Researcher: A glutamine on a helix sits amid this site, within reach of both antibody chains. The target is a DUF4286 family protein from Sphingomonadaceae, possibly just one domain: MASYILVVPSNAKPGQDEEYNRWYDDTHLGDLLAIPGVTKGRRFNADPASPSPPEANYLAIYEIEAEDGAEVLAELGRRAQAGEMEISPTLDTASARMMLYKAR

The starting antibody Fv is: VH: QVQLVQSGAEVKKPGSSVKVSCKASGGSSSIKAASWVRQAPGQGLEWMGGINLFYGTINYAQKFQGRVTITADESTSTAYMELSSLRSEDTAVYYCARGKEDTLNEGILDIWGQGTMVTVSS VL: DIQMTQSPSTLSASVGDRVTITCRASQSVRNLLAWYQQKPGKAPKLLIYKASTLQSGVPSRFSGSGSGTEFTLTISSLQPDDFATYYCQQYRDPPVTFGGGTKVEIK

Co-folded model of the target and the binder:
């Protein structure tokens, strides 16, 4: 068993932040938390105090407990392809990244 | 306007391998997800496999498992498909196709390359 | 694997006709169904995804319907540009599978 974080910066499409945040908070976080091994999820805004510009205006961080974090990502991808995790049209997909870090 | 440009036609002997490239250009020319689909002369469409770089996943059709390798390089906007142990029945046009960008779904193929004819003959 | 069966395999029609093509899945694909148009010597072109969502730039005479195992592509008034082969495709589960195609020909 190992601990990971999944780091997901993204933006809304121009002018669509309200609907994007509603979808993210009301639907998307829950869809991620339903994946076996995902134990927590929290969202953050970019902060003007940041010394370097944040990669995006919004960030989600998920905590994962799993034997192999790649298996959690594979299940996430499967659910997304199968339409079990609806992606809002307000998401700027070009801005979105998904990065996995393993605890030292 | 995004285009997918594939490498040129190839003539191959049975037992050899072929590697077809697919480069996105124009517009916002990213490949985050791609599929390879082939079409034998006079036949329908056959999915070979796909890659999704956003989720870090690769899937192959069972028929090609062990003979096909799909890779992609997001930094160069290029996807590749290599098919080994070629047989005469592998003679087909090979298409790359991009997963629809705003869906992050490699199964929805919105932009297709021009196709690469691979002829396998003894 | 999910088998996709299209009917008819060939269809003769005149300009202005309403054309209906059907696609059946061996098991439910929910609404994760796409339609493609292919002309001879050309790559396929996406028409519809999510069973009924029209791809940008596709004429409104094309429409899709259905869910689960039964799907229909309709061309409300056939135009000369519409003589082509049409494929359905499920993307619910790998491997992605296509129907056998429906060739729409001039009557």
């Amino acid at each position: 068993m190992a601990s990971y974080i999944l780091v997901v910066p993204s933006n809304a499409k121009p002018g669509q932040d309200e609907e994007y945040n509603r979808w993210y908070d009301d639907t998307h976080l829950g869809d991620l938390l339903a994946i076996p091994g995902v134990t927590k999820g929290r969202r953050f805004n970019a902060d003007p105090a940041s010394p370097s510009p944040p990669e995006a205006n919004y960030l989600a961080i998920y905590e994962i407990e799993a034997e192999d974090g790649a298996e959690v990502l594979a299940e996430l991808g499967r659910r997304a392809q199968a339409g079990e995790m609806e992606i809002s049209p307000t998401l700027d997909t070009a801005s979105a990244r998904m990065m996995l870090y393993k605890a030292r | 306007q995004v285009q997918l440009v594939q490498s040129g036609a190839e003539v191959k002997k049975p037992g050899s391998s072929v590697k077809v490239s697919c480069k996105a250009s124009g517009g916002s020319s990213s490949i985050k997800a791609a599929s390879w689909v082939r079409q034998a002369p006079g036949q329908g469409l056959e999915w070979m496999g796909g890659i999704n770089l956003f989720y870090g996943t690769i899937n192959y059709a069972q028929k090609f498992q062990g003979r096909v390798t799909i890779t992609a390089d997001e930094s160069t906007s290029t996807a590749y498909m290599e098919l080994s142990s070629l047989r005469s029945e592998d003679t087909a046009v090979y298409y790359c196709a991009r997963g629809k960008e705003d869906t992050l779904n490699e199964g929805i193929l919105d932009i297709w390359g021009q196709g690469t004819m691979v002829t396998v003959s003894s | 694997d999910i088998q996709m069966t299209q009917s008819p395999s060939t269809l003769s029609a005149s300009v202005g006709d309403r054309v209906t093509i059907t696609c059946r899945a061996s098991q439910s694909v929910r609404n994760l169904l796409a339609w493609y148009q292919q002309k001879p010597g050309k790559a396929p072109k996406l028409l519809i995804y999510k069973a009924s969502t029209l791809q940008s730039g596709v004429p409104s005479r094309f429409s899709g319907s259905g869910s689960g195992t039964e799907f229909t592509l309709t061309i409300s008034s056939l135009q000369p540009d519409d003589f082509a082969t049409y494929y359905c495709q499920q993307y619910r589960d790998p491997p992605v599978t296509f129907g056998g195609g429906t060739k729409v020909e001039i009557k």

Modeller: That is Gln81, met by VH Asn105, VH Glu106 and VL Pro94. Every structure and outcome here is a computed prediction, with no assay behind it. Numbering is sequential along each chain, and residues without VH or VL are the target's. Each mutation is compared with the parent, the best design so far.

Researcher: What comes of threonine in place of VL Arg92, in CDR-L3?

Modeller: It is predicted to be damaging. Arginine only grazes Gln81 and Ala82, whereas threonine makes a backbone-to-backbone hydrogen bond with Ala82. That gain leaves the decline unexplained, and the parent stands.

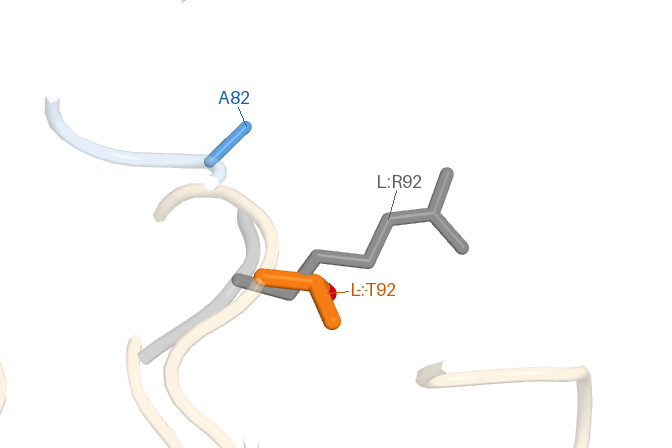
Threonine in place of VL Arg92 near Ala82, with the old side chain gray, the new one orange and target residues blue. Throughout, dashed lines are the polar contacts of just the one model drawn; only those that persist from model to model count as bonds in the text.

Researcher: And serine in place of VH Phe54, in CDR-H2?

Modeller: The modelled interface deteriorates sharply. The phenyl ring rests against the loop of Ala96, Arg97 and Met98, and with serine the antibody cannot be placed reliably. A small polar side chain probably cannot replace that broad nonpolar surface.

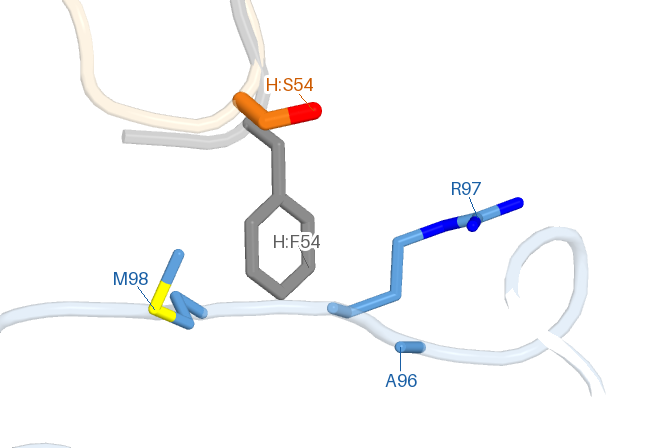
Serine in place of VH Phe54, with Ala96, Arg97 and Met98.

Researcher: Next is tyrosine in place of VH Gly107, in CDR-H3.

Modeller: That is predicted to be advantageous and becomes the parent. Glycine has no consistent contact, while tyrosine brushes Gln81. VH Glu106 gains a hydrogen bond to Gln81, although VH Asn105 loses its bond to that residue's backbone and VH Tyr55 leaves Ala80. The benefit may come from reshaping or stiffening the loop.

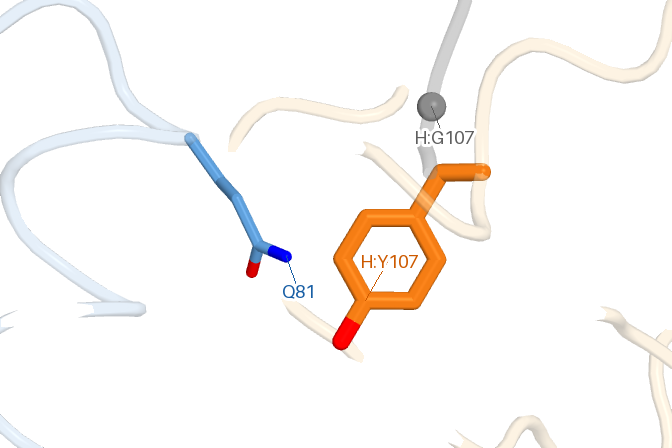
Tyrosine in place of VH Gly107, with Gln81.

Researcher: What about asparagine in place of VH Phe54?

Modeller: It is expected to reduce affinity greatly. Packing along Ala96, Arg97 and Met98 shrinks to a faint touch on Met98. As with serine, a smaller polar group seems unable to cover this loop, so phenylalanine stays.

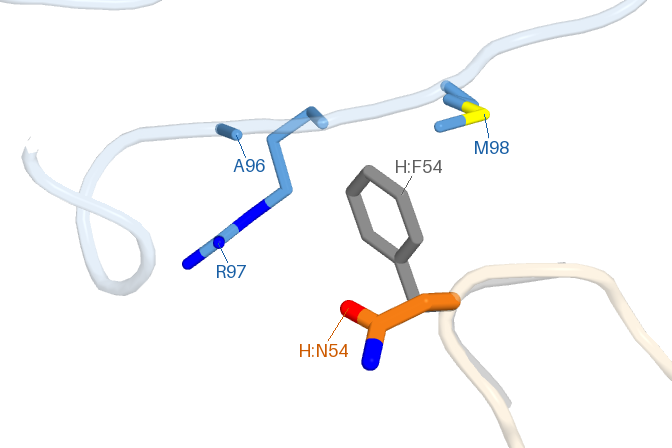
Asparagine in place of VH Phe54, with Ala96, Arg97 and Met98.

Researcher: How does histidine in place of VH Glu101, in CDR-H3, fare?

Modeller: The prediction is deleterious. Glutamate only skims Thr93 in this parent; histidine bonds to it through its own backbone, and VH Tyr107 settles against Gln81. These additions do not account for the outcome, and glutamate is kept.

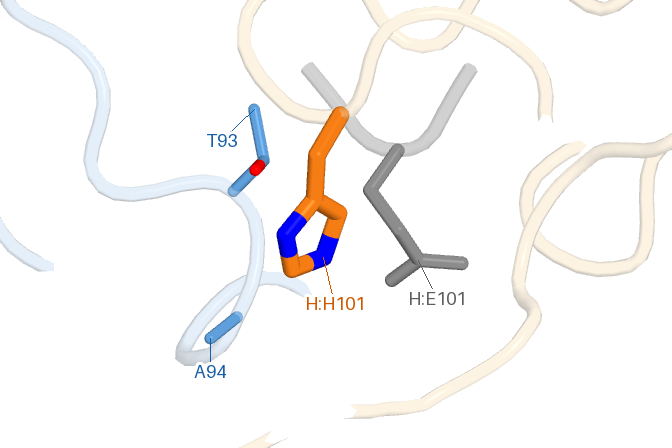
Histidine in place of VH Glu101, with Thr93 and Ala94.

Researcher: And proline in place of VL Tyr91, in CDR-L3?

Modeller: It is predicted to be severely damaging and is dropped. Tyrosine has no lasting target contact, and proline just reaches Gln81. VH Asn105 regains its bond to the Gln81 backbone, and VL Arg92 packs against Ala82 and bonds to its backbone, but the bond from VH Glu106 to Gln81 disappears. Losing the aromatic ring and constraining the backbone may disturb how the loops support each other.

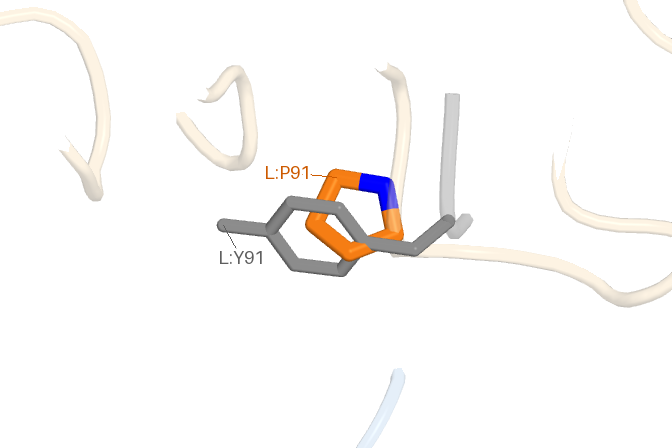
Proline in place of VL Tyr91, with no target residue near enough to be drawn.

Researcher: What does phenylalanine in place of VH Tyr55, in CDR-H2, do?

Modeller: The modelled interface deteriorates greatly, so tyrosine remains. Both rings lie against Leu76, Gly77 and Met98. The chemical difference is the hydroxyl, but the contacts do not reveal why it matters.

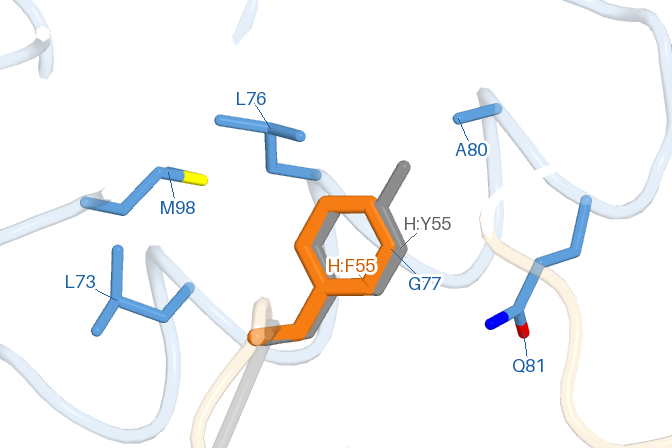
Phenylalanine in place of VH Tyr55, with target residues including Leu76, Gly77 and Met98.

Researcher: Consider lysine in place of VH Leu104, in CDR-H3.

Modeller: That is expected to reduce affinity. Lysine keeps leucine's packing on Thr93 and its backbone bond to Gln81, and adds a hydrogen bond to the Thr93 backbone. Drawing a charged group out of water may cost more than that bond returns. Leucine stays.

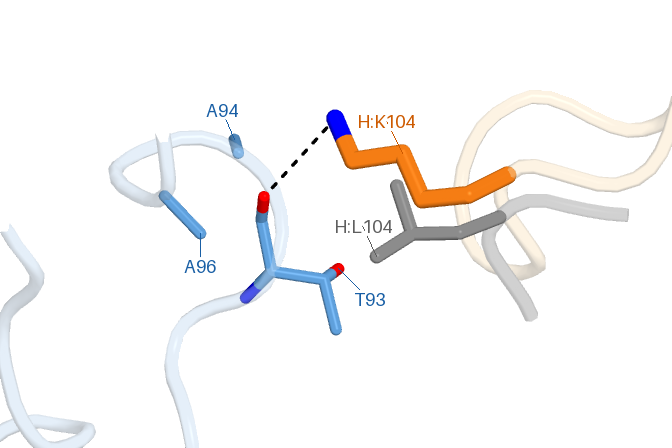
Lysine in place of VH Leu104, with Thr93, Ala94 and Ala96.

Researcher: And lysine in place of VL Arg30, in CDR-L1?

Modeller: It is predicted to be beneficial and is carried forward. Arginine hydrogen-bonds to the Ala82 backbone, while lysine, also positive, sits lightly beside Ala82, Gly83 and Glu84. That bond appears dispensable, though the contacts offer no clear reason for the gain.

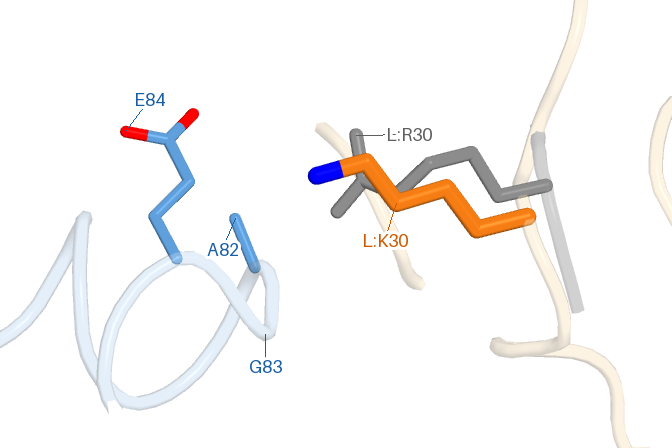
Lysine in place of VL Arg30, with Ala82, Gly83 and Glu84.

Researcher: What follows from arginine in place of VH Lys32, in CDR-H1?

Modeller: This is expected to enhance affinity, and it joins the parent. Lysine makes no stable contact, but arginine hydrogen-bonds to the backbone of Thr93 and Ala96. Its broad guanidinium group can bridge backbone carbonyls, which apparently outweighs sitting near the positive charge of Arg97.

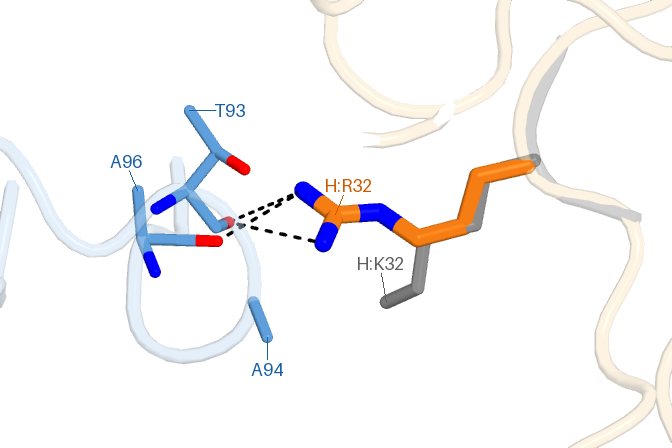
Arginine in place of VH Lys32, with Thr93, Ala94 and Ala96.

Researcher: How about aspartate in place of VH Tyr55?

Modeller: It is predicted to be strongly deleterious. Tyrosine covers Leu76, Gly77 and Met98, whereas the aspartate variant yields no trustworthy placement. A short, charged side chain is probably a poor match for this nonpolar patch, and the parent is unchanged.

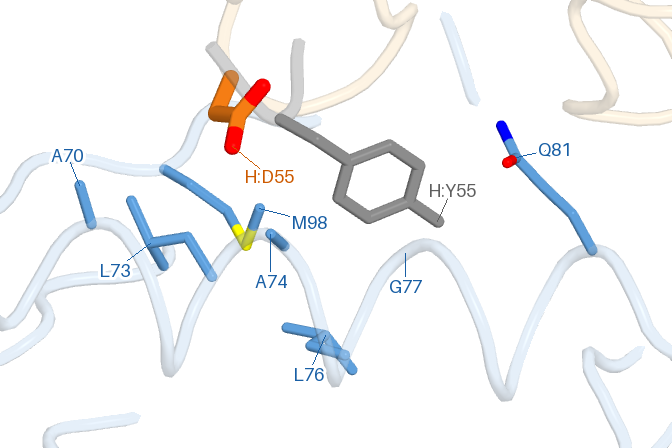
Aspartate in place of VH Tyr55, laid onto the earlier design's pose, with target residues including Leu76, Gly77 and Met98.

Researcher: And phenylalanine in place of VH Tyr55, now on this parent?

Modeller: It is again predicted to be damaging, though less severely. The ring retains Leu76, Gly77 and Met98 and adds Gln81, while VH Asn105 stops packing on Gln81. Tyrosine is preferred in both backgrounds, suggesting that aromatic packing alone is insufficient.

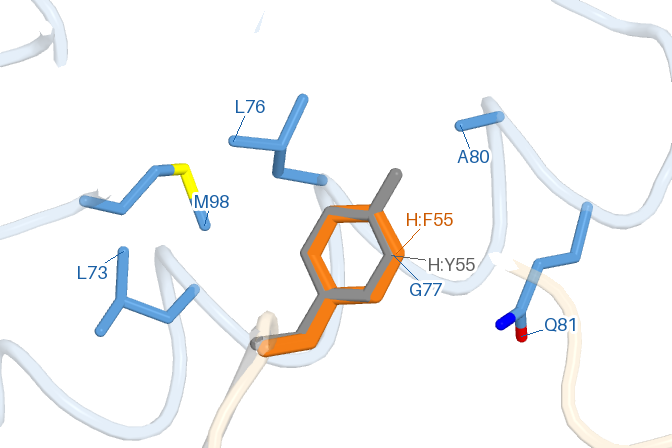
Phenylalanine in place of VH Tyr55, with target residues including Leu76, Gly77, Gln81 and Met98.

Researcher: What happens with tyrosine in place of VH Leu104?

Modeller: The modelled interface deteriorates, and leucine is retained. Like lysine, tyrosine preserves the contacts with Gln81 and Thr93 and adds a bond to the Thr93 backbone. Here VH Glu101 also loses the backbone bond it makes to Thr93 in this parent. Both replacements are longer and polar at the tip, so a compact nonpolar side chain may fit better.

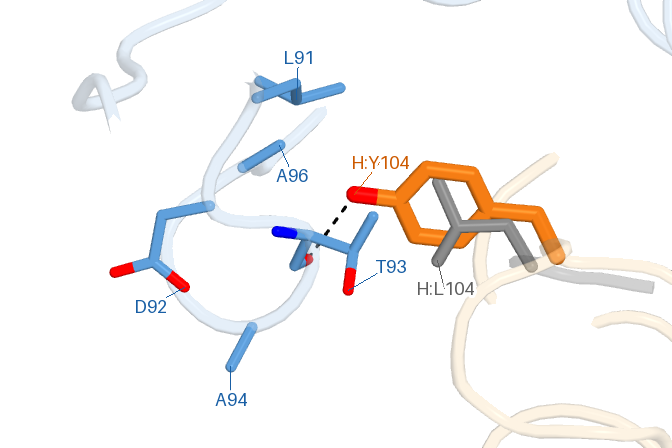
Tyrosine in place of VH Leu104, with target residues including Thr93, Ala94 and Ala96.

Researcher: And tryptophan in place of VH Tyr55?

Modeller: It is expected to reduce affinity substantially. The larger ring spreads beyond Leu76, Gly77 and Met98 onto Ala80 and Gln81, but VH Leu104 loses its backbone bond to Gln81 and VH Asn105 its packing there. Tryptophan may crowd CDR-H3 away from the glutamine, and it is not adopted.

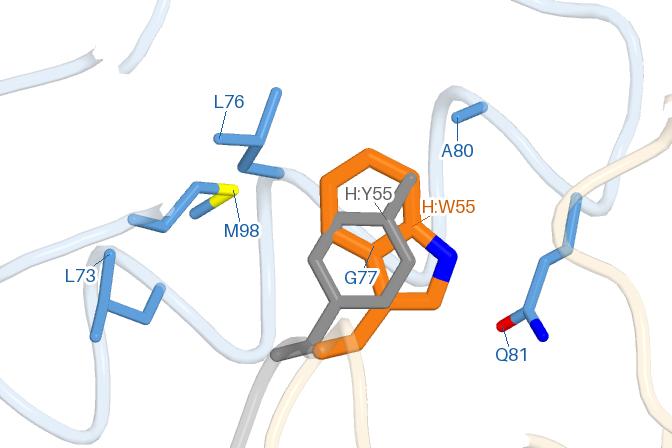
Tryptophan in place of VH Tyr55, with target residues including Leu76, Gly77, Ala80, Gln81 and Met98.

Researcher: What of phenylalanine in place of VH Asn52, in CDR-H2?

Modeller: That is predicted to be highly deleterious, so asparagine stays. Either residue makes only glancing contact with Gln81. VH Tyr55 gains packing on Ala80 and VH Tyr107 on Gln81, yet the backbone bond from VH Leu104 to Gln81 is lost. The added bulk may displace its neighbours.

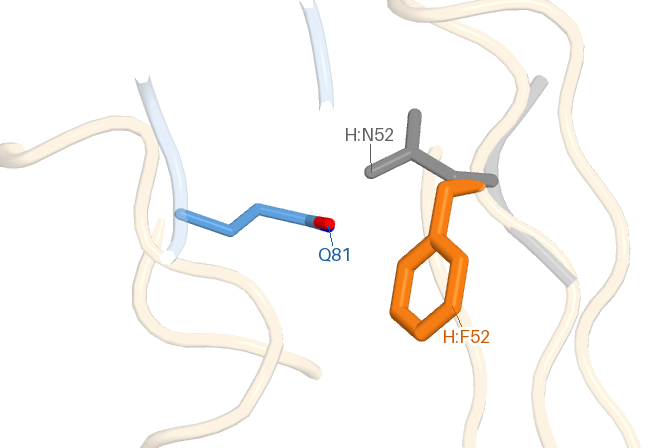
Phenylalanine in place of VH Asn52, with Gln81.

Researcher: Which design is best overall?

Modeller: The one carrying VH Tyr107, VL Lys30 and VH Arg32. Its interface is confidently modelled and predicted to be far better than the starting one: VH: QVQLVQSGAEVKKPGSSVKVSCKASGGSSSIRAASWVRQAPGQGLEWMGGINLFYGTINYAQKFQGRVTITADESTSTAYMELSSLRSEDTAVYYCARGKEDTLNEYILDIWGQGTMVTVSS VL: DIQMTQSPSTLSASVGDRVTITCRASQSVKNLLAWYQQKPGKAPKLLIYKASTLQSGVPSRFSGSGSGTEFTLTISSLQPDDFATYYCQQYRDPPVTFGGGTKVEIK

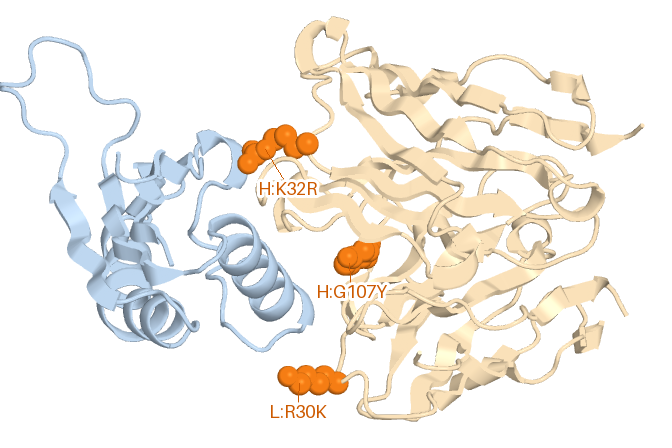
The whole final complex, with the target pale blue, the binder pale orange and side chains that differ from the start as orange spheres.

Researcher: So what does this target want from a binder?

Modeller: The predictions favor aromatic cover from CDR-H2: VH Phe54 on Ala96, Arg97 and Met98, and specifically tyrosine at VH 55 on Leu76, Gly77 and Met98. They favor VH Arg32 bonding to the backbone of Thr93 and Ala96, with nonpolar VH Leu104 against Thr93. Gln81 is held by the backbone of VH Leu104, packing from VH Asn105 and a hydrogen bond from VH Glu106. VH Thr57 on Ala74, VH Glu101 at Thr93 and VL Leu32 on Ala82 complete the interface, while VH Tyr107 and VL Lys30 help with little direct contact.

They disfavor small polar or charged replacements for the CDR-H2 rings, extra bulk at VH 52 or 55, long polar-tipped side chains at VH 104, and proline at VL 91. An added hydrogen bond alone is a poor guide here, since VL Thr92, VH His101, VH Lys104 and VH Tyr104 each make one and still fall behind the parent in the predictions.